Substitutions in a minibinder against an SRPBCC family protein

The target is an SRPBCC family protein from Actinomycetota.

Target sequence: MTDPGSHGGTGSHDGAGSYDGTLERTATGGTIRFERHLRFPVAAVWDAITNPERLADWWLPFDADITVDLREGGEMVFTSRSGEPGPMSATVLRVEAPVLFEHTHIVAGSTLLWELEAADDGCVLRLTQHVDDVAAAVDGCWVVGLHTSLARLAPALSGSPVPWDWDAFAAARVHYAAIGAAAAEPGS

Starting binder sequence: MEEISDTEIENQYSYYINIFLSFLRYLIRKIKNGEDVEEDPEDVIEILAKLAKKADKKGRREFKEILTEYIDDFGADDYAFYLEELD

Backbone model:
């Protein structure tokens, strides 16, 4: 007896199931996908994911100065205020304001694609990460990091940013390790 | 488009090692305070041991310092192997 968990079952909560990223192996690596339903307009969510002053509120587990040249070929630079890690950069690949933003990741060979869709009461955000190795993305904290960062987005949008939550990070690591192990089994 | 340099790769691994070092410090602090943790610090130590080999010298030194304290505080002598591996 299967319960497909289609989008309507319980309706009353933003449970971990609809909140969690999904992992898919491909012939060349894999994809990690998140879908978040935000009670904020597309324009506000767009600002939160593209404006470095907004990104500083929720994107990283440390305080950083962020710059973004928001155009095809533009550079994104993340500089920790404590001095560690050293500066990291990414390249903007595509921008179709206010609905599509694609850029490289600090992990070589990986890209992030942000897609926004207007909904009756806000915005649907879809984030896709392409990776060369799904197991490395799970083991190395990439998917867990995205999960934990995305949990901070709605508080930031509301003007009440929250600190990085290491308990949520730990719980997500347990969750994604189980998903990664299941995806590796034959027939999955 | 330029090829990613060895220094940029090293910085990328140092970024991840700093995240896991912060997590390890958090887990150790909770255990010392008698609080429950979701993940065993030793699982994080094993991840750090892999990352530290590719990190800069500063990240490796910080990991070795924390690991030394952990071994001493918790009697985790089996993990001393990683200190020698990171010379």
């Amino acid at each position: 007896m299967t319960d497909p968990g289609s989008h309507g079952g319980t309706g009353s909560h933003d449970g971990a199931g609809s909140y969690d990223g999904t992992l898919e192996r491909t012939a060349t690596g894999g994809t990690i996908r998140f879908e978040r339903h935000l009670r904020f307009p597309v324009a506000a969510v767009w600002d939160a994911i593209t404006n470095p002053e907004r990104l500083a509120d929720w994107w990283l587990p440390f305080d950083a100065d962020i710059t973004v040249d928001l155009r095809e070929g533009g550079e994104m630079v993340f500089t920790s205020r404590s001095g560690e890690p050293g500066p990291m950069s990414a390249t903007v690949l595509r921008v179709e304001a206010p609905v599509l933003f694609e850029h490289t990741h600090i992990v070589a060979g990986s890209t992030l694609l942000w897609e926004l869709e207007a909904a009756d009461d806000g915005c649907v955000l879809r984030l896709t990460q392409h990776v060369d190795d799904v197991a490395a993305a799970v083991d190395g904290c990439w998917v867990v990091g995205l999960h934990t960062s995305l949990a901070r987005l709605a508080p930031a949008l509301s003007g009440s940013p929250v600190p990085w939550d290491w308990d949520a990070f730990a719980a997500a690591r347990v969750h994604y390790a189980a998903i990664g192990a299941a995806a590796a089994e034959p027939g999955s | 488009m330029e090829e990613i340099s060895d220094t940029e790769i090293e910085n990328q691994y140092s970024y991840y090692i700093n995240i896991f070092l912060s997590f390890l410090r958090y887990l150790i602090r909770k255990i010392k305070n008698g609080e429950d943790v979701e993940e065993d610090p030793e699982d994080v130590i094993e991840i750090l041991a892999k990352l530290a080999k590719k990190a800069d010298k500063k990240g490796r030194r910080e990991f070795k310092e924390i690991l030394t304290e952990y071994i001493d505080d918790f009697g985790a002598d089996d993990y001393a192997f990683y200190l020698e591996e990171l010379d």

All structures and effects described here are computed with a structural model, so they are plausible predictions that no measurement has confirmed.

1. Problem: Binder Tyr26, in helix 1, rests against target Trp166 and Asp167 and hydrogen-bonds to the aspartate. What does the substitution Y26H do?

Solution: It is predicted to be harmful, so the starting design remains the template, the best design so far on which each candidate is built. The model cannot place this candidate reliably. The shorter histidine may fail to reach target Asp167 as the tyrosine does.

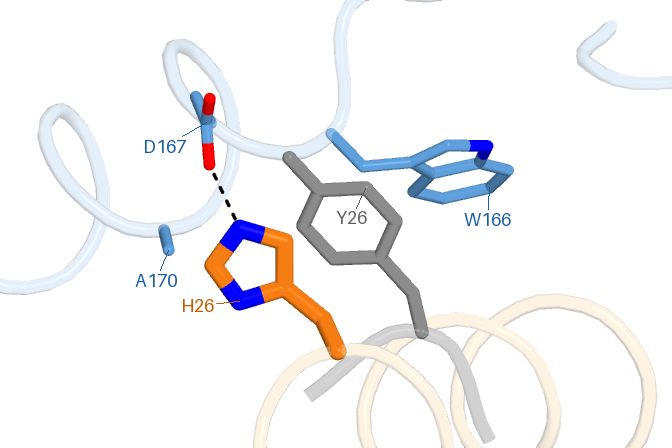
Y26H beside target Trp166, Asp167 and Ala170, with the old side chain gray, the new one orange and target residues blue. Here and below, any dashes link polar atoms that lie close in one sampled model; the text follows the consensus of the predictions, so the two can differ.

2. Problem: Binder Glu8, in helix 1, has no lasting contact with the target. How does E8L fare?

Solution: The model predicts a helpful change, and this candidate becomes the template. Leu8 only grazes target Ser89, which hardly explains the gain. Removing a negative charge near an acidic target could contribute.

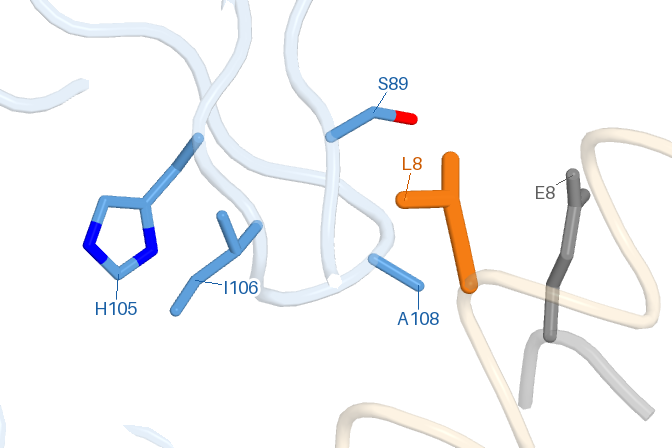
E8L with target Ser89, His105, Ile106 and Ala108.

3. Problem: In helix 1, binder Phe23 nestles against target Trp166, Phe169, Ala170 and Arg173. What follows from enlarging its ring with F23W?

Solution: A very harmful effect is predicted, and the template keeps Phe23. No dependable binding arrangement emerges, possibly because tryptophan's double ring is too bulky to sit against this target helix.

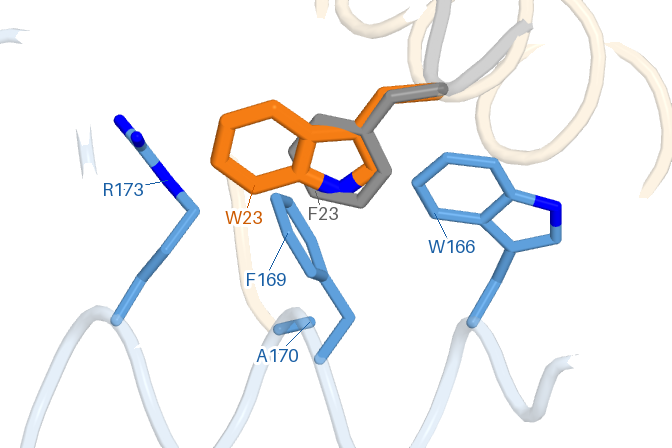
F23W laid onto the template's pose, with target Trp166, Phe169, Ala170 and Arg173.

4. Problem: Binder Ile19, in helix 1, touches target Pro61 and Trp166. What is the effect of I19Y?

Solution: This substitution is predicted to be harmful and is dropped. Tyr19 meets target Pro61, Cys141, Trp164 and Phe169 but no longer Trp166, while binder Phe20 gains contact with target Gly140. The large ring probably suits this space poorly, despite the new neighbors it reaches.

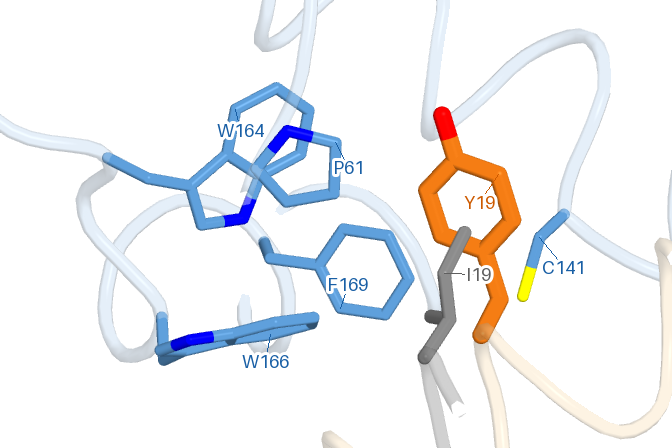
I19Y among target Pro61, Cys141, Trp164, Trp166 and Phe169.

5. Problem: Binder Asn18, in helix 1, lies against Glu84 and Pro85 in a target loop. What happens with N18E?

Solution: It is predicted to be strongly harmful, so Asn18 stays. The candidate's position on the target becomes uncertain. A likely cause is repulsion between the new carboxylate and target Glu84.

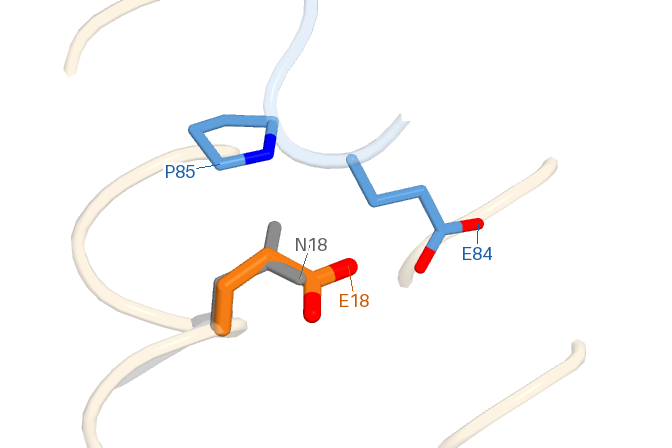
N18E superimposed on the template's pose, beside target Glu84 and Pro85.

6. Problem: F23V puts a small branched side chain in helix 1, where binder Phe23 contacts target Trp166, Phe169, Ala170 and Arg173. How does this candidate compare with the template?

Solution: The change is predicted to be harmless but brings no gain, and it is not adopted. The binder takes a different pose, with Val23 just brushing target Ile106 and Ala108. The tie therefore does not show that valine can do phenylalanine's job at the original site.

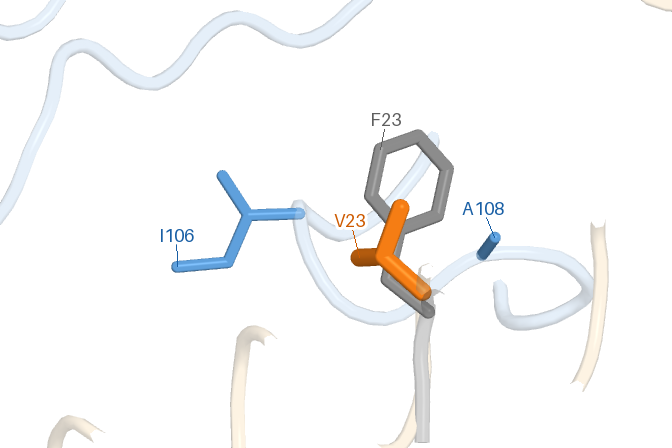
F23V with target Ile106 and Ala108, the old binder laid onto the new pose.

7. Problem: N18D swaps an amide for a similarly sized acid in helix 1, where binder Asn18 touches target Glu84 and Pro85. What is the result?

Solution: The prediction is that it is very harmful, and the template is unchanged. The model again finds no trustworthy placement. Since aspartate and glutamate both fare badly, negative charge near target Glu84 is a likelier explanation than length.

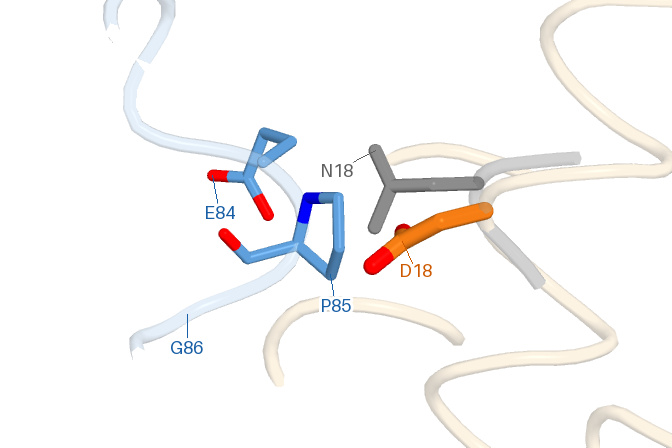
N18D next to target Glu84, Pro85 and Gly86.

8. Problem: Glu39, in a binder loop, forms a salt bridge with target Arg173. What does E39Y bring?

Solution: Tyrosine is predicted to be harmful here and is not kept. It leans on target Arg173 and hydrogen-bonds to it, but the salt bridge is gone, and binder Tyr26 loses its packing against target Asp167. A neutral partner seems a poor replacement for the charge pair.

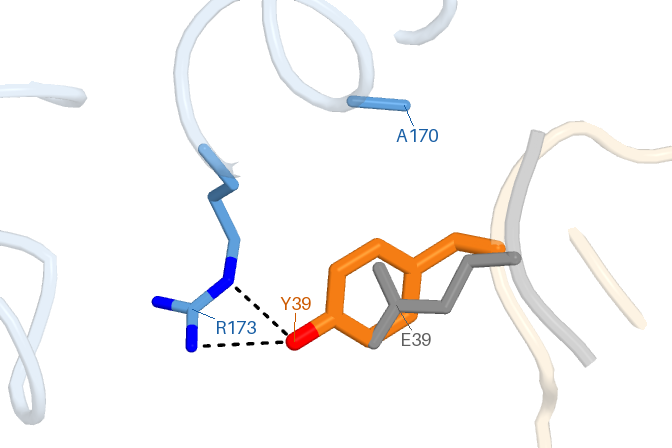
E39Y with target Ala170 and Arg173.

9. Problem: E39D shortens the same binder loop residue, the salt-bridge partner of target Arg173, while keeping its charge. How does it do?

Solution: It too is predicted to be harmful, leaving Glu39 in place. Asp39 still forms the salt bridge and also presses against the arginine, so the contacts do not explain the loss. Perhaps glutamate's extra reach allows a more relaxed pairing.

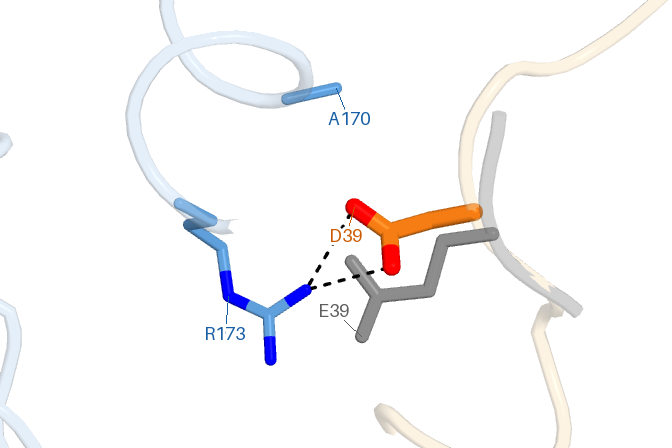
E39D alongside target Ala170 and Arg173.

10. Problem: Binder Tyr15, in helix 1, sits against target Phe62, Met88 and Ile106. What comes of the larger ring in Y15W?

Solution: The substitution is predicted to be helpful and joins Leu8 in the template. Trp15 contacts target Leu60, Phe62, Phe78, Ser80, Pro85 and Met88, and hydrogen-bonds to the backbone of Gly86. Binder Asn18 also gains contact with target Phe62. The indole probably fills this largely hydrophobic pocket more fully, with its NH supplying a polar anchor.

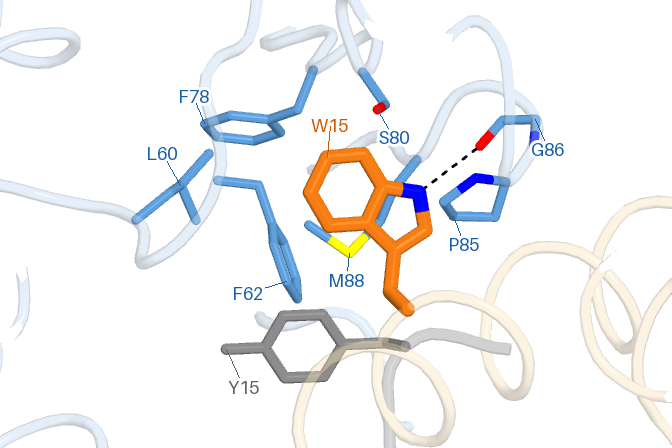
Y15W among target Leu60, Phe62, Phe78, Ser80, Pro85, Gly86 and Met88.

11. Problem: In the current template, binder Ile19 in helix 1 meets target Pro61, Phe62, Trp166 and Phe169. What if I19V trims it by one carbon?

Solution: A helpful effect is predicted, and Val19 is carried forward. It keeps target Phe62, Trp166 and Phe169 as neighbors and trades Pro61 for Cys141. Together with the tyrosine result, this suggests a tight space suited to a compact hydrophobic group.

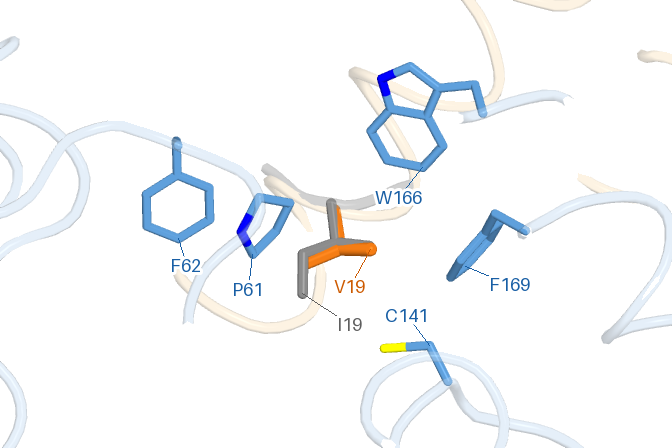
I19V with target Pro61, Phe62, Cys141, Trp166 and Phe169.

12. Problem: Binder Tyr16, in helix 1, lies on target Cys141 and Trp142. How does Y16Q turn out?

Solution: Glutamine is predicted to be helpful, making this candidate the template. Gln16 stays against target Trp142 and hydrogen-bonds to the backbone of Gly140. That bond may be worth more than the aromatic surface given up.

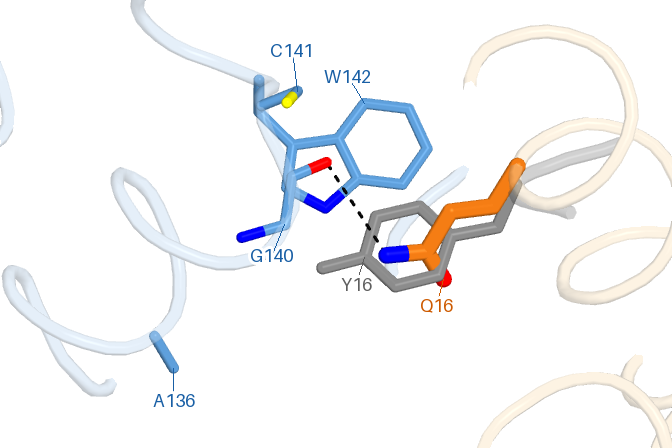
Y16Q near target Ala136, Gly140, Cys141 and Trp142.

13. Problem: Val37, in a binder loop, makes no consistent contact with the target. What does V37L change?

Solution: It is predicted to be harmless, with no real benefit, so Val37 remains. Leu37 likewise has no stable target partner, which probably explains the tie. Binder Gln12 loses its hydrogen bond to the backbone of target Ala108, at no evident net cost.

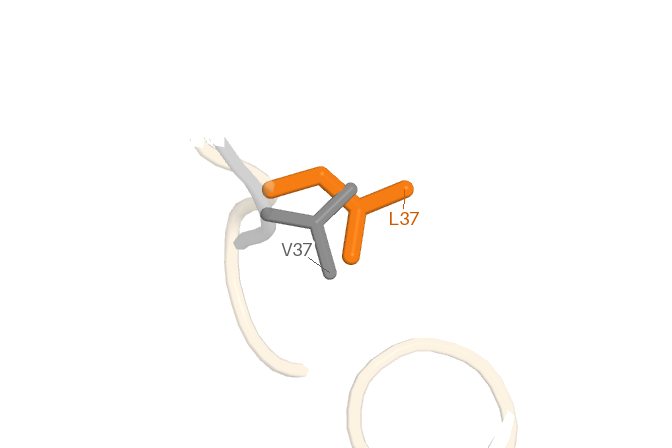
V37L, with no target residue close enough to be drawn.

14. Problem: Binder Glu38, also in a loop, touches target Ala170. What is the outcome of E38I?

Solution: The model rates it harmless, about level with the template, which keeps Glu38. Ile38 touches target Ala171 as well as Ala170. These small side chains may offer too little surface to reward a hydrophobic partner.

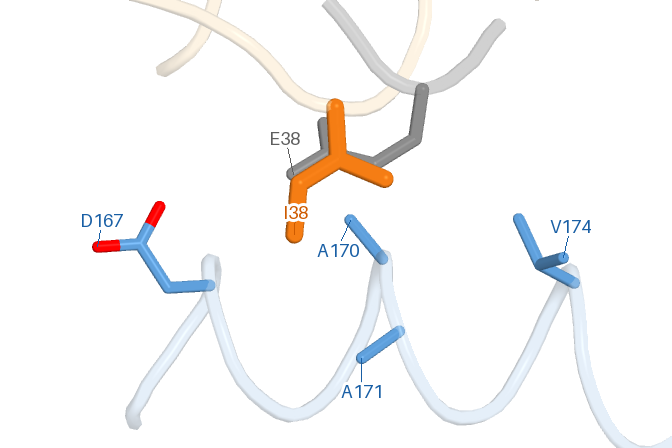
E38I beside target Asp167, Ala170, Ala171 and Val174.

15. Problem: Binder Gln16, in helix 1, contacts target Trp142 and hydrogen-bonds to the backbone of target Gly140. What does Q16I do?

Solution: It is predicted to be severely harmful, and Gln16 is retained. Ile16 still touches target Trp142, but its side chain cannot form the hydrogen bond. That loss is a likely cause, though tyrosine also lacks the bond, so isoleucine's branched shape may add to the penalty.

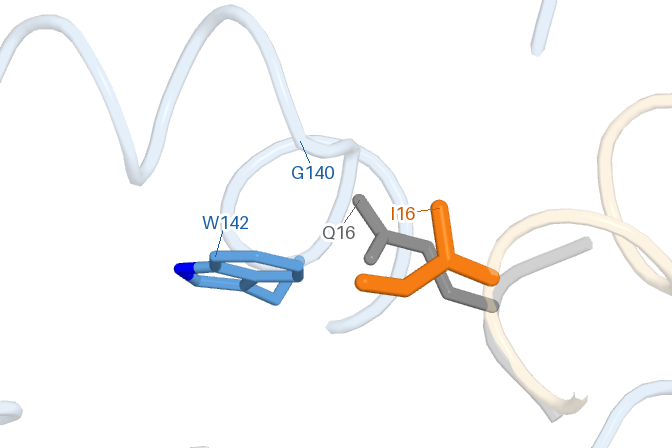
Q16I with target Gly140 and Trp142.

The best design overall combines E8L, Y15W, Y16Q and I19V. It is predicted to be far better than the start, and its interface is modelled with confidence.

Final binder sequence: MEEISDTLIENQYSWQINVFLSFLRYLIRKIKNGEDVEEDPEDVIEILAKLAKKADKKGRREFKEILTEYIDDFGADDYAFYLEELD

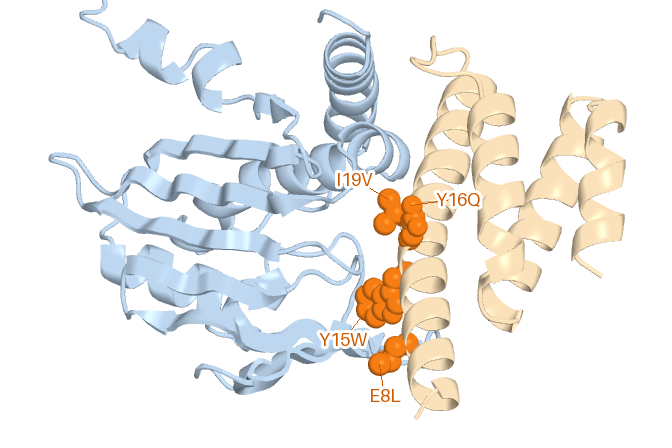
The whole final complex, with the target pale blue, the binder pale orange and the side chains that differ from the start as orange spheres.

The predictions favor a binder whose helix 1 carries most of the interface, with each side chain sized to its site. Binder position 15 prefers tryptophan, which reaches target Phe62, Phe78 and Met88 and bonds to the Gly86 backbone. Position 16 prefers glutamine, which bonds to the backbone of target Gly140. Position 19 does best with a compact valine against target Phe62, Trp166 and Phe169, and position 18 with neutral asparagine. Leucine is favored over glutamate at position 8, for reasons that remain unclear.

Further along, the modelled interface pairs binder Phe23 with the target surface formed by Trp166, Phe169, Ala170 and Arg173, and binder Tyr26 with target Asp167. Salt bridges link binder Glu39 to target Arg173 and binder Lys30, which no candidate varies, to target Asp167.

The predictions argue most strongly against an acid at binder position 18, tryptophan at 23 and isoleucine at 16. They also disfavor tyrosine at 19, histidine at 26, and tyrosine or aspartate at 39, while the hydrophobic substitutions tried at loop positions 37 and 38 offer no predicted gain.